Biochemist: The site on the N-acetyltransferase domain of Klebsiella pneumoniae citrate [pro-3S]-lyase ligase mixes greasy strand residues with charged side chains. How does a 64-residue minibinder cover the one while accommodating the other?

The target sequence: MTLILKRVQLLKDKPRREAIDRFLRQHQLSLEADCEMAIIAEYQQRLVGCGAIAGNVLKCIAIDPSLQGEGLSLKLLTELLTLAYELGRSELFLFTKPCNAALFSGAGFWPIAQAGDRAVLMENSRE

The starting binder: HRKLTPKKEKFLKQLIDVSVPEMKKMTPEEAEVFLEHLRKYLSRYFPDPEEVDRLIAEARRRVQ

Predicted structure:
């Protein structure tokens, strides 16, 4: 398996920014203007996952459904967290659907506010 | 109350900024439940309940 994780400077790499936005739109998301850095995952030269950083917020996390059982989600999230820590951001927020909360709980995030089944706000600051 | 350093205070106030776009996708009823959860969370850090009320009111205003 040739899975490659790469870091992308979204404000400097317009072709990669556009490719990430196209991938996100396939998942009913879109790349937000405040996103500064992303981690992308490539498998056989195909974009199969991404996640982005905007300040202290992790955003735009999407994984090709065919690869979700391969541990890609945790690998991608781990690289995203590592990048955020390198940028000096140790306390992070994210929004996700409640059905996805377990993945982020495994990475040290805790729910702090929820809107039905629509969204849960999580943060990684331990109490 | 938990320790509220200037750095933590800035971080928690950013929470309002990040919540507003997501709240605009919620129904009014969902947004009010979300804000009650957020109020409880912020109250762990901010000893002045009027400061928490002000932050929550700011979020509500910006969503409208």
């Amino acid at each position: 398996m040739t899975l490659i994780l790469k870091r992308v400077q979204l404000l400097k790499d317009k072709p990669r920014r556009e490719a990430i936005d196209r991938f996100l739109r396939q998942h009913q998301l879109s790349l937000e203007a405040d996103c500064e850095m992303a981690i992308i995952a490539e498998y056989q030269q195909r974009l199969v996952g991404c996640g982005a950083i905007a300040g202290n917020v992790l955003k735009c996390i999407a994984i090709d459904p065919s690869l979700q059982g391969e541990g890609l989600s945790l690998k991608l999230l781990t690289e995203l967290l590592t990048l955020a820590y390198e940028l000096g951001r140790s306390e992070l927020f994210l929004f996700t659907k409640p059905c996805n909360a377990a993945l982020f709980s495994g990475a040290g995030f805790w729910p702090i506010a929820q809107a039905g089944d629509r969204a849960v706000l999580m943060e990684n600051s331990r109490e | 109350h938990r320790k509220l350093t200037p750095k933590k205070e800035k971080f928690l106030k950013q929470l309002i900024d990040v919540s507003v776009p997501e709240m605009k996708k919620m129904t009014p009823e969902e947004a009010e439940v979300f804000l009650e959860h957020l109020r409880k969370y912020l109250s762990r850090y901010f000893p002045d309940p009027e400061e928490v009320d002000r932050l929550i009111a700011e979020a509500r205003r910006r969503v409208q």

Structural biologist: Every structure and binding outcome here is a model's prediction, not a measurement. The binder starts with two helices against the strands. Its F11, L15 and V18 in the first helix lie over the region of target V57, F93 and I112, while its F34, H37 and Y41 in the second follow target I112 to Q114. Each step is compared with the working design, the best so far.

Biochemist: What does F34L do, in the second helix?

Structural biologist: Predicted affinity is much lower. The phenylalanine rests against target F95, A113, Q114 and L121, and leucine no longer reaches L121. Binder S19 picks up F95, but binder E30 loses its salt bridge to target R118. The ring's bulk probably fills this space better.

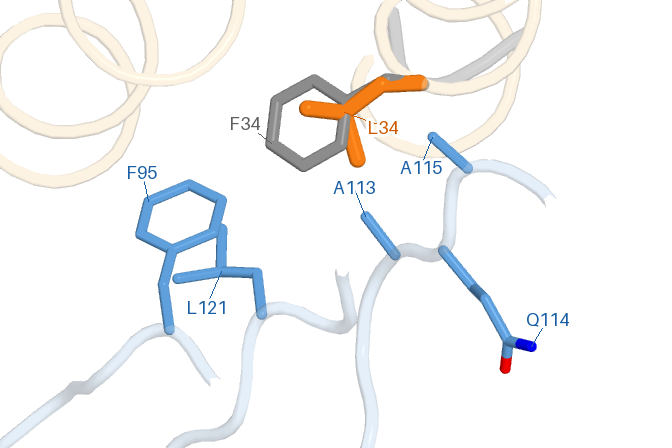
F34L beside target F95, A113, Q114 and L121, with the old side chain gray, the new one orange and target residues blue. Dashes in these pictures mark polar contacts in a single prediction; the text goes by what most predictions agree on, which may be fewer bonds.

Biochemist: And L38Y, a turn along that helix?

Structural biologist: It is computed to be strongly unfavorable. The leucine only grazes target I112, A113 and L121, and with tyrosine the model cannot place the binder reliably. There may be no room for a large ring, or the leucine may support the binder's own fold.

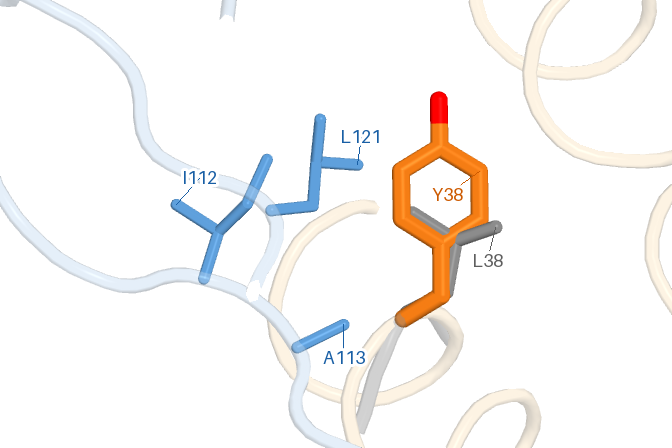
L38Y with target I112, A113 and L121.

Biochemist: How does E22V fare, in the first helix?

Structural biologist: It is predicted to diminish binding sharply. Glutamate and valine both lie against target F95, and binder F34 and L38 even add contacts, so the interface doesn't explain the loss. Valine's poor fit to helices could contribute.

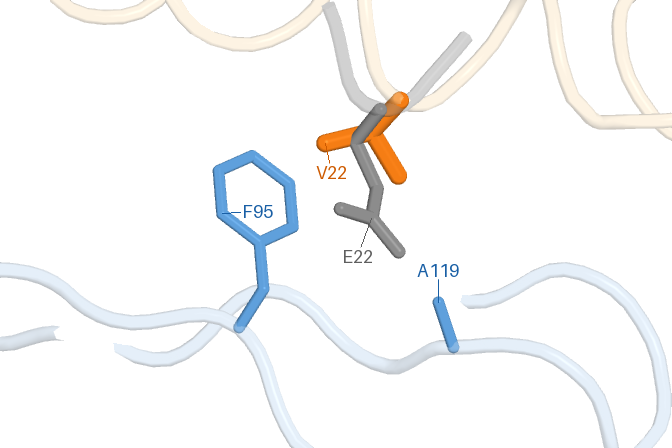
E22V with target F95 and A119.

Biochemist: What about E22H?

Structural biologist: Predicted affinity is lower, though less drastically. Histidine also touches target F95. Binder L38 gains target A113, while binder K8 loses its hydrogen bond to target S125. Touching F95 seems insufficient, and glutamate's charge or flexibility may matter.

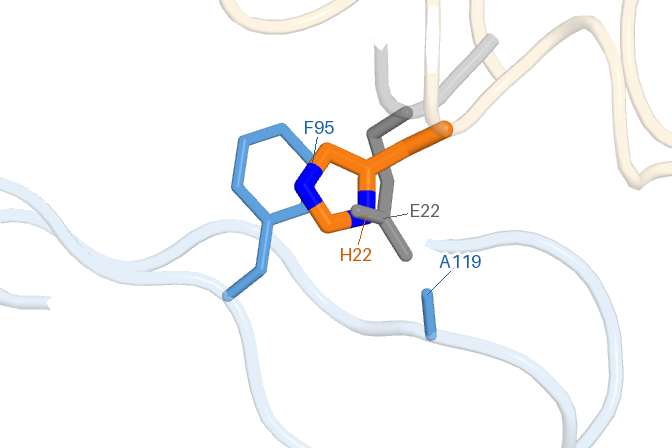
E22H with target F95 and A119.

Biochemist: What comes of H37N, in the second helix?

Structural biologist: That is computed to be unfavorable. Asparagine keeps histidine's contact with target A113 and its hydrogen bond to the Q114 backbone, but neither it nor binder F34 now packs against Q114. The smaller side chain may cover this strand less well.

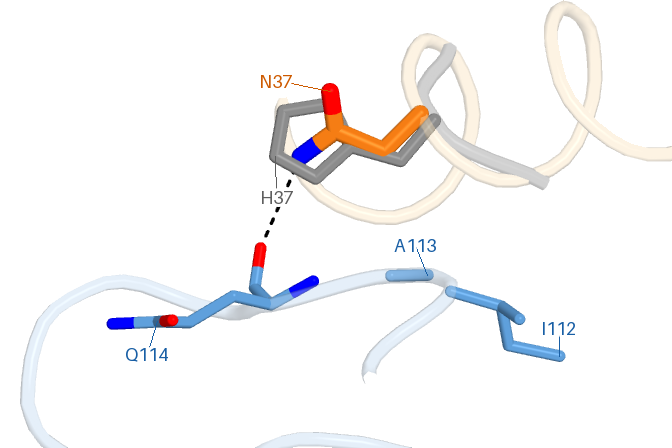
H37N with target I112, A113 and Q114.

Biochemist: And E30L, earlier in that helix?

Structural biologist: Predicted affinity is far lower. The glutamate pairs with target R118, which leucine cannot do, and no dependable binding arrangement emerges. That charge pair may help anchor the helix.

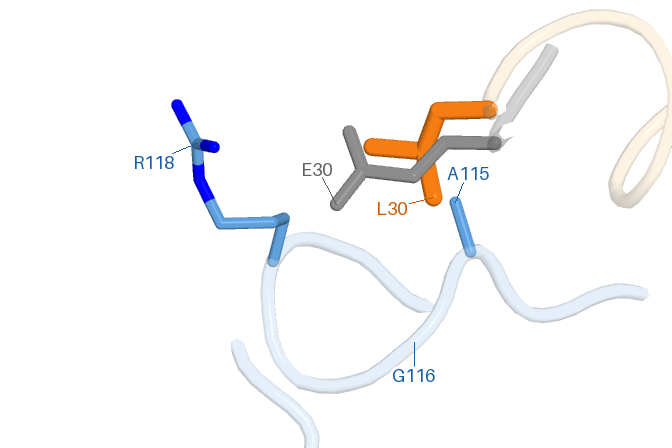
E30L with target A115, G116 and R118.

Biochemist: What happens with M26F, in the loop between the helices?

Structural biologist: It is predicted to boost binding. Methionine contacts only target A115, whereas phenylalanine spreads across A115, R118 and A119. A flat, rigid ring plausibly suits the small alanines and the hydrocarbon stretch of the arginine. M26F enters the working design.

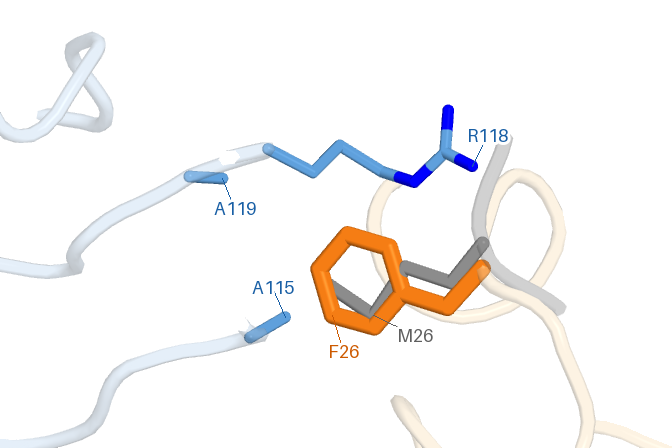
M26F with target A115, R118 and A119.

Biochemist: How about K8R, early in the first helix?

Structural biologist: Predicted affinity is essentially unchanged. In the working design, the lysine forms a salt bridge with target E91 and hydrogen bonds to S125 and the E127 backbone. Arginine trades these for a salt bridge with target E123, so either acidic partner seems to serve. Lysine stays.

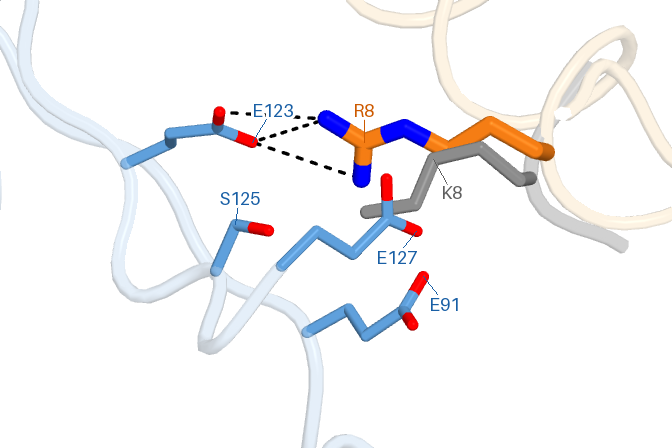
K8R with target E91, E123, S125 and E127.

Biochemist: And K8N?

Structural biologist: This one is predicted to diminish binding. Short, neutral asparagine gives up the lysine's interactions and finds no lasting partner, while packing on target E123 passes from binder Y41 to F11. Together with the arginine result, this suggests a need for a long, positive side chain.

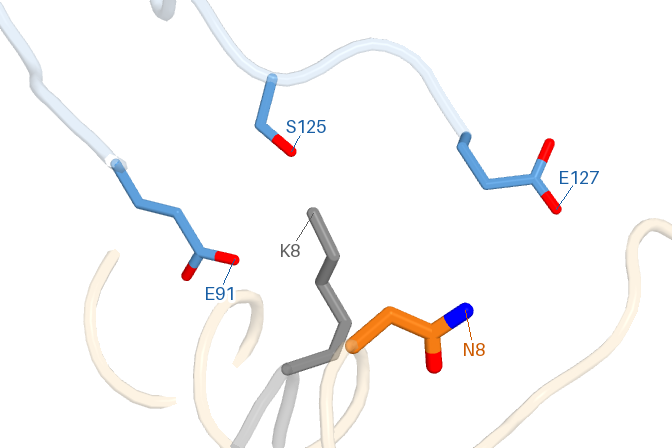
K8N with target E91, S125 and E127.

Biochemist: What does E30I give?

Structural biologist: It is computed to be highly unfavorable. The glutamate here both leans on target R118 and pairs with its charge. With isoleucine, as with leucine, the binder's placement is uncertain, so there are no new contacts to interpret.

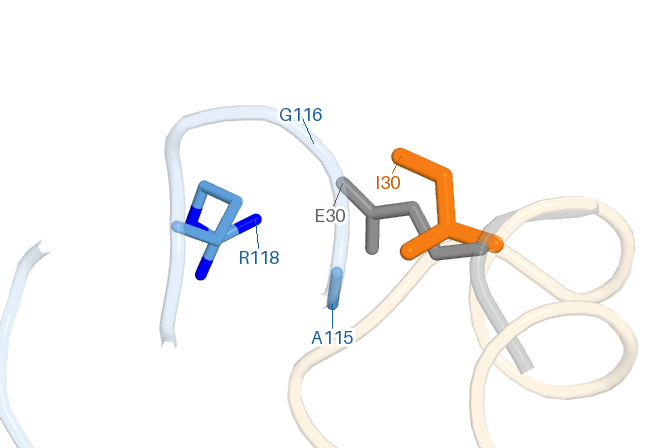
E30I with target A115, G116 and R118.

Biochemist: What is the result of V18E, in the first helix?

Structural biologist: Predicted affinity is higher. Glutamate preserves valine's packing on target V57 and F93 and adds a salt bridge to target K59. Binder Q14 also gains hydrogen bonds to the backbone of target A54 and N56. These gains apparently outweigh the nearby negative charges of target E32 and D34, and the loss of binder Y41's hydrogen bond to target E123. The working design now carries M26F/V18E.

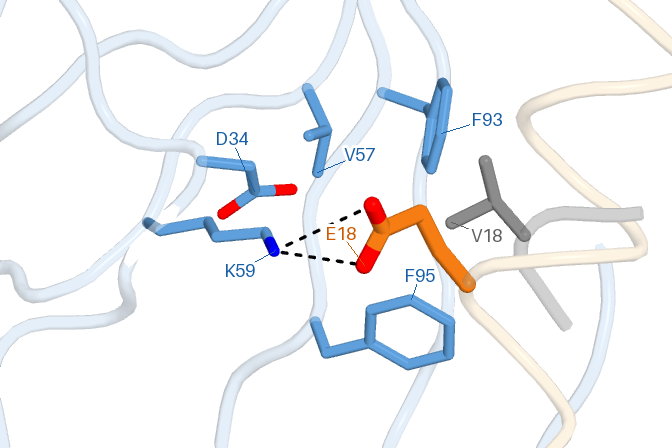
V18E with target D34, V57, K59, F93 and F95.

Biochemist: And Q14E, a turn earlier?

Structural biologist: It is computed to be about neutral. Both residues pack on target N56 and F93 and bond to the N56 backbone. Glutamate exchanges the A54 backbone bond for one to the N56 side chain. Binder Y41 regains its bond to target E123, and binder E18 is no longer near target E32. The changes seem to balance, and glutamine stays.

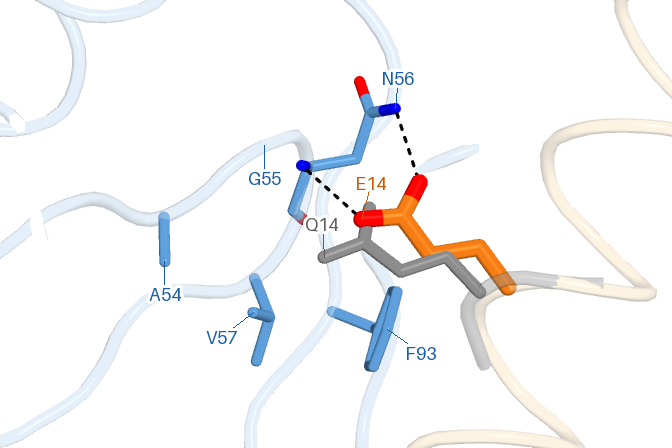
Q14E with target A54, G55, N56, V57 and F93.

Biochemist: How does E30F turn out?

Structural biologist: Predicted affinity is lower. The ring settles on target A115, G116 and R118, and binder F34 and L38 add contacts, but the salt bridge is gone. Packing apparently cannot replace it. The loss is milder than with leucine or isoleucine, though the working design has changed since those steps.

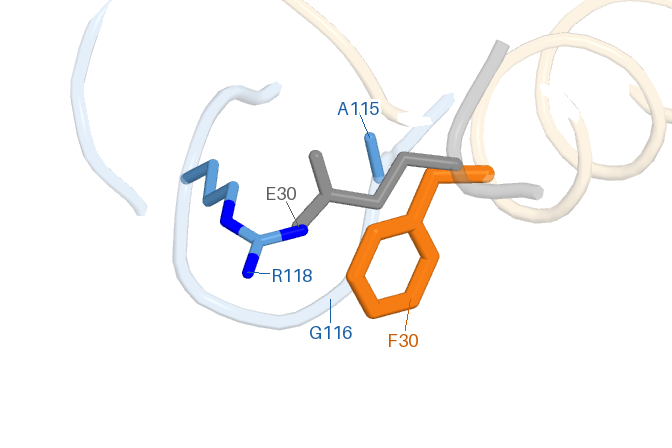
E30F with target A115, G116 and R118.

Biochemist: What about K25A, at the end of the first helix?

Structural biologist: Predicted binding hardly moves. The lysine merely brushes target R118. With alanine, the binder's backbone hydrogen bonds to that arginine and binder F34 reaches target A115, to no net benefit, so the mutation is not kept.

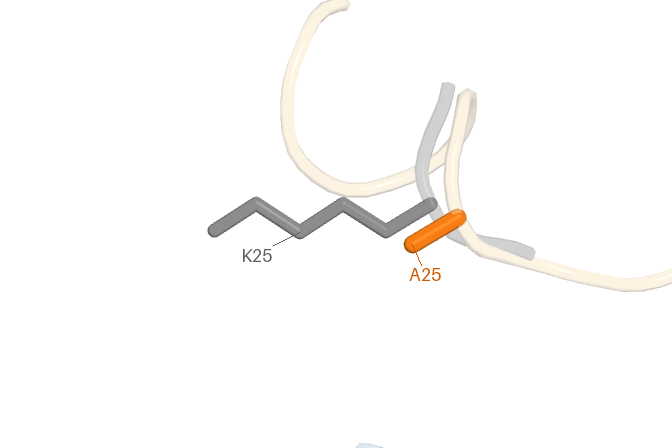
K25A, with no target residue near enough to be drawn.

Biochemist: And H37Q?

Structural biologist: Predicted affinity holds level, so histidine remains. Glutamine keeps target A113 and the Q114 backbone bond while losing the packing on Q114, just as asparagine does, so that packing alone cannot explain asparagine's penalty. Glutamine's extra length may help, or the difference may lie in the newer working design.

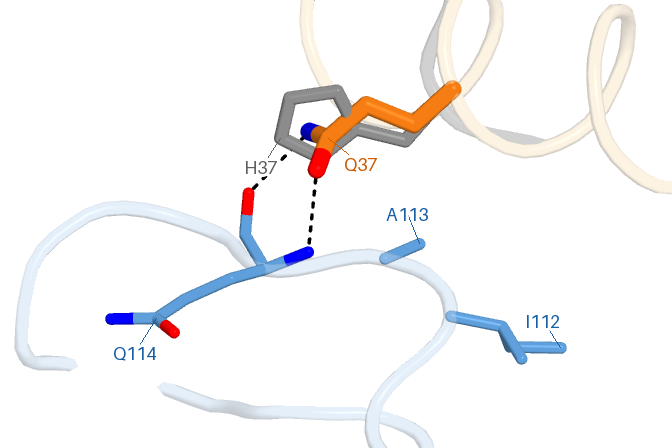
H37Q with target I112, A113 and Q114.

Biochemist: What does K25R do?

Structural biologist: It is computed to make no real difference. Arginine, like lysine, only skims target R118, and it is not adopted. Given the alanine result too, this side chain seems to contribute little.

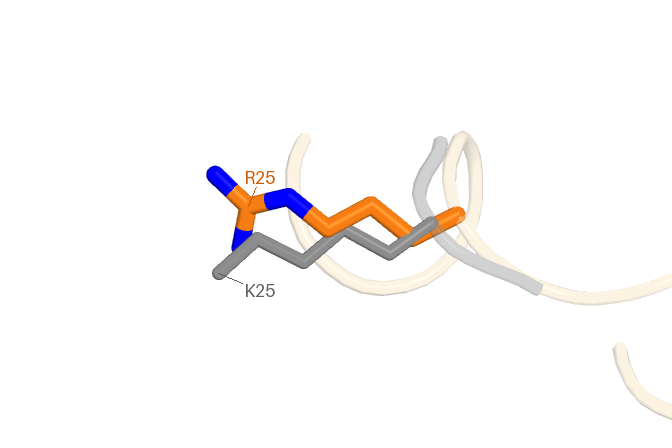
K25R, with no target residue near enough to be drawn.

Biochemist: How does R2K fare, in the binder's opening loop?

Structural biologist: Predicted affinity is much the same. Lysine retains arginine's packing on target E127 and adds a salt bridge to it. A charge pair between chain ends is probably too exposed and mobile to be worth much. Arginine stays.

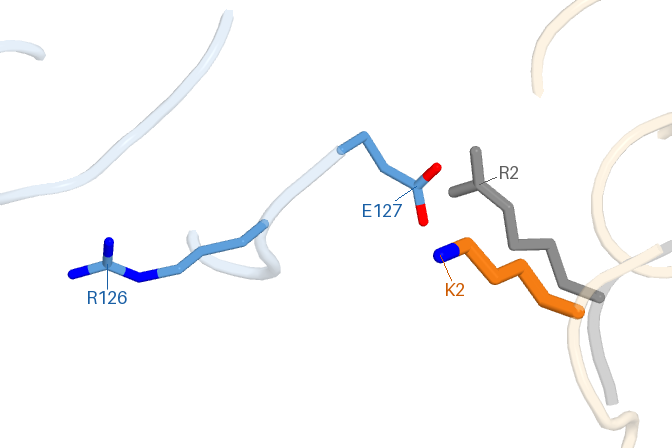
R2K with target R126 and E127.

Biochemist: And R2L?

Structural biologist: That is also computed to be neutral, and is not kept. Leucine still rests on target E127, and binder Y41 recovers its hydrogen bond to target E123. Positive charge appears dispensable at position 2.

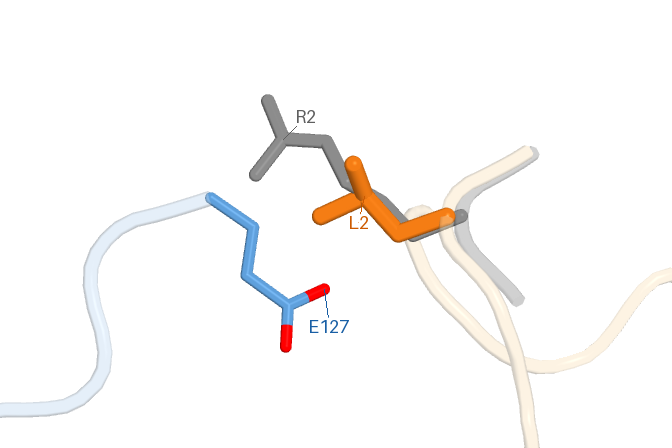
R2L with target E127.

Biochemist: What comes of Y41R, in the second helix?

Structural biologist: It is predicted to diminish binding. Tyrosine packs on target I112 and E123. Arginine keeps I112, forms a salt bridge with E123 and, along with binder R44, bonds to the target's E127 backbone, while binder H37 loses its packing on target Q114. The new polar links probably fail to make up for the ring's broad surface.

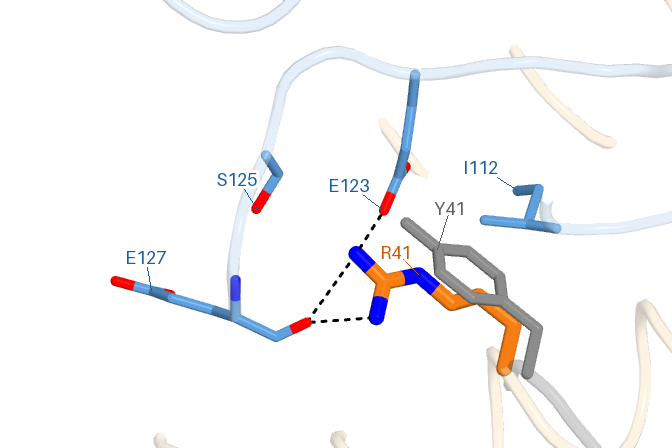
Y41R with target I112, E123, S125 and E127.

Biochemist: Which design comes out best overall?

Structural biologist: The one carrying M26F/V18E. Its predicted affinity is much higher than the starting binder's, and its interface is modelled with confidence.

Its sequence: HRKLTPKKEKFLKQLIDESVPEMKKFTPEEAEVFLEHLRKYLSRYFPDPEEVDRLIAEARRRVQ

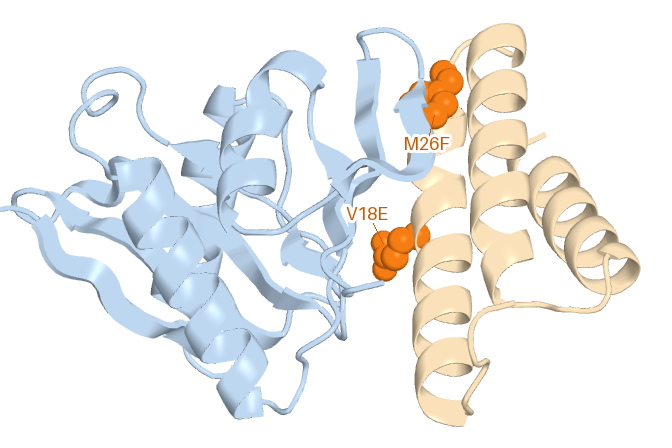
The final complex, with the target pale blue, the binder pale orange and the side chains changed by M26F/V18E as orange spheres.

Biochemist: So what does this target want from a binder?

Structural biologist: The predictions favor a hydrophobic center with charges matched around it. Binder F11 and L15 cover target F93 and its neighbors, though neither is varied here. Aromatic rings are favored at binder 26, over target A115, R118 and A119, at 34, against A113, Q114 and L121, and at 41, on I112 and E123.

Among the charges, they favor glutamate at binder 18 for target K59, glutamate at 30 for R118, and lysine or arginine at 8 for E91 or E123. Glutamate is also preferred at 22, beside target F95, for unclear reasons. Histidine or glutamine at 37 bonds to the target's Q114 backbone, and glutamine or glutamate at 14 to that of N56. Binder positions 2 and 25 tolerate the replacements tried.

They argue against hydrophobic residues at 30, leucine at 34, tyrosine at 38, valine or histidine at 22, asparagine at 8 or 37, and arginine at 41. A new salt bridge is not enough in itself: it accompanies higher predicted affinity at 18, where the existing packing survives, but brings nothing at 2 and does not compensate for losing the ring at 41.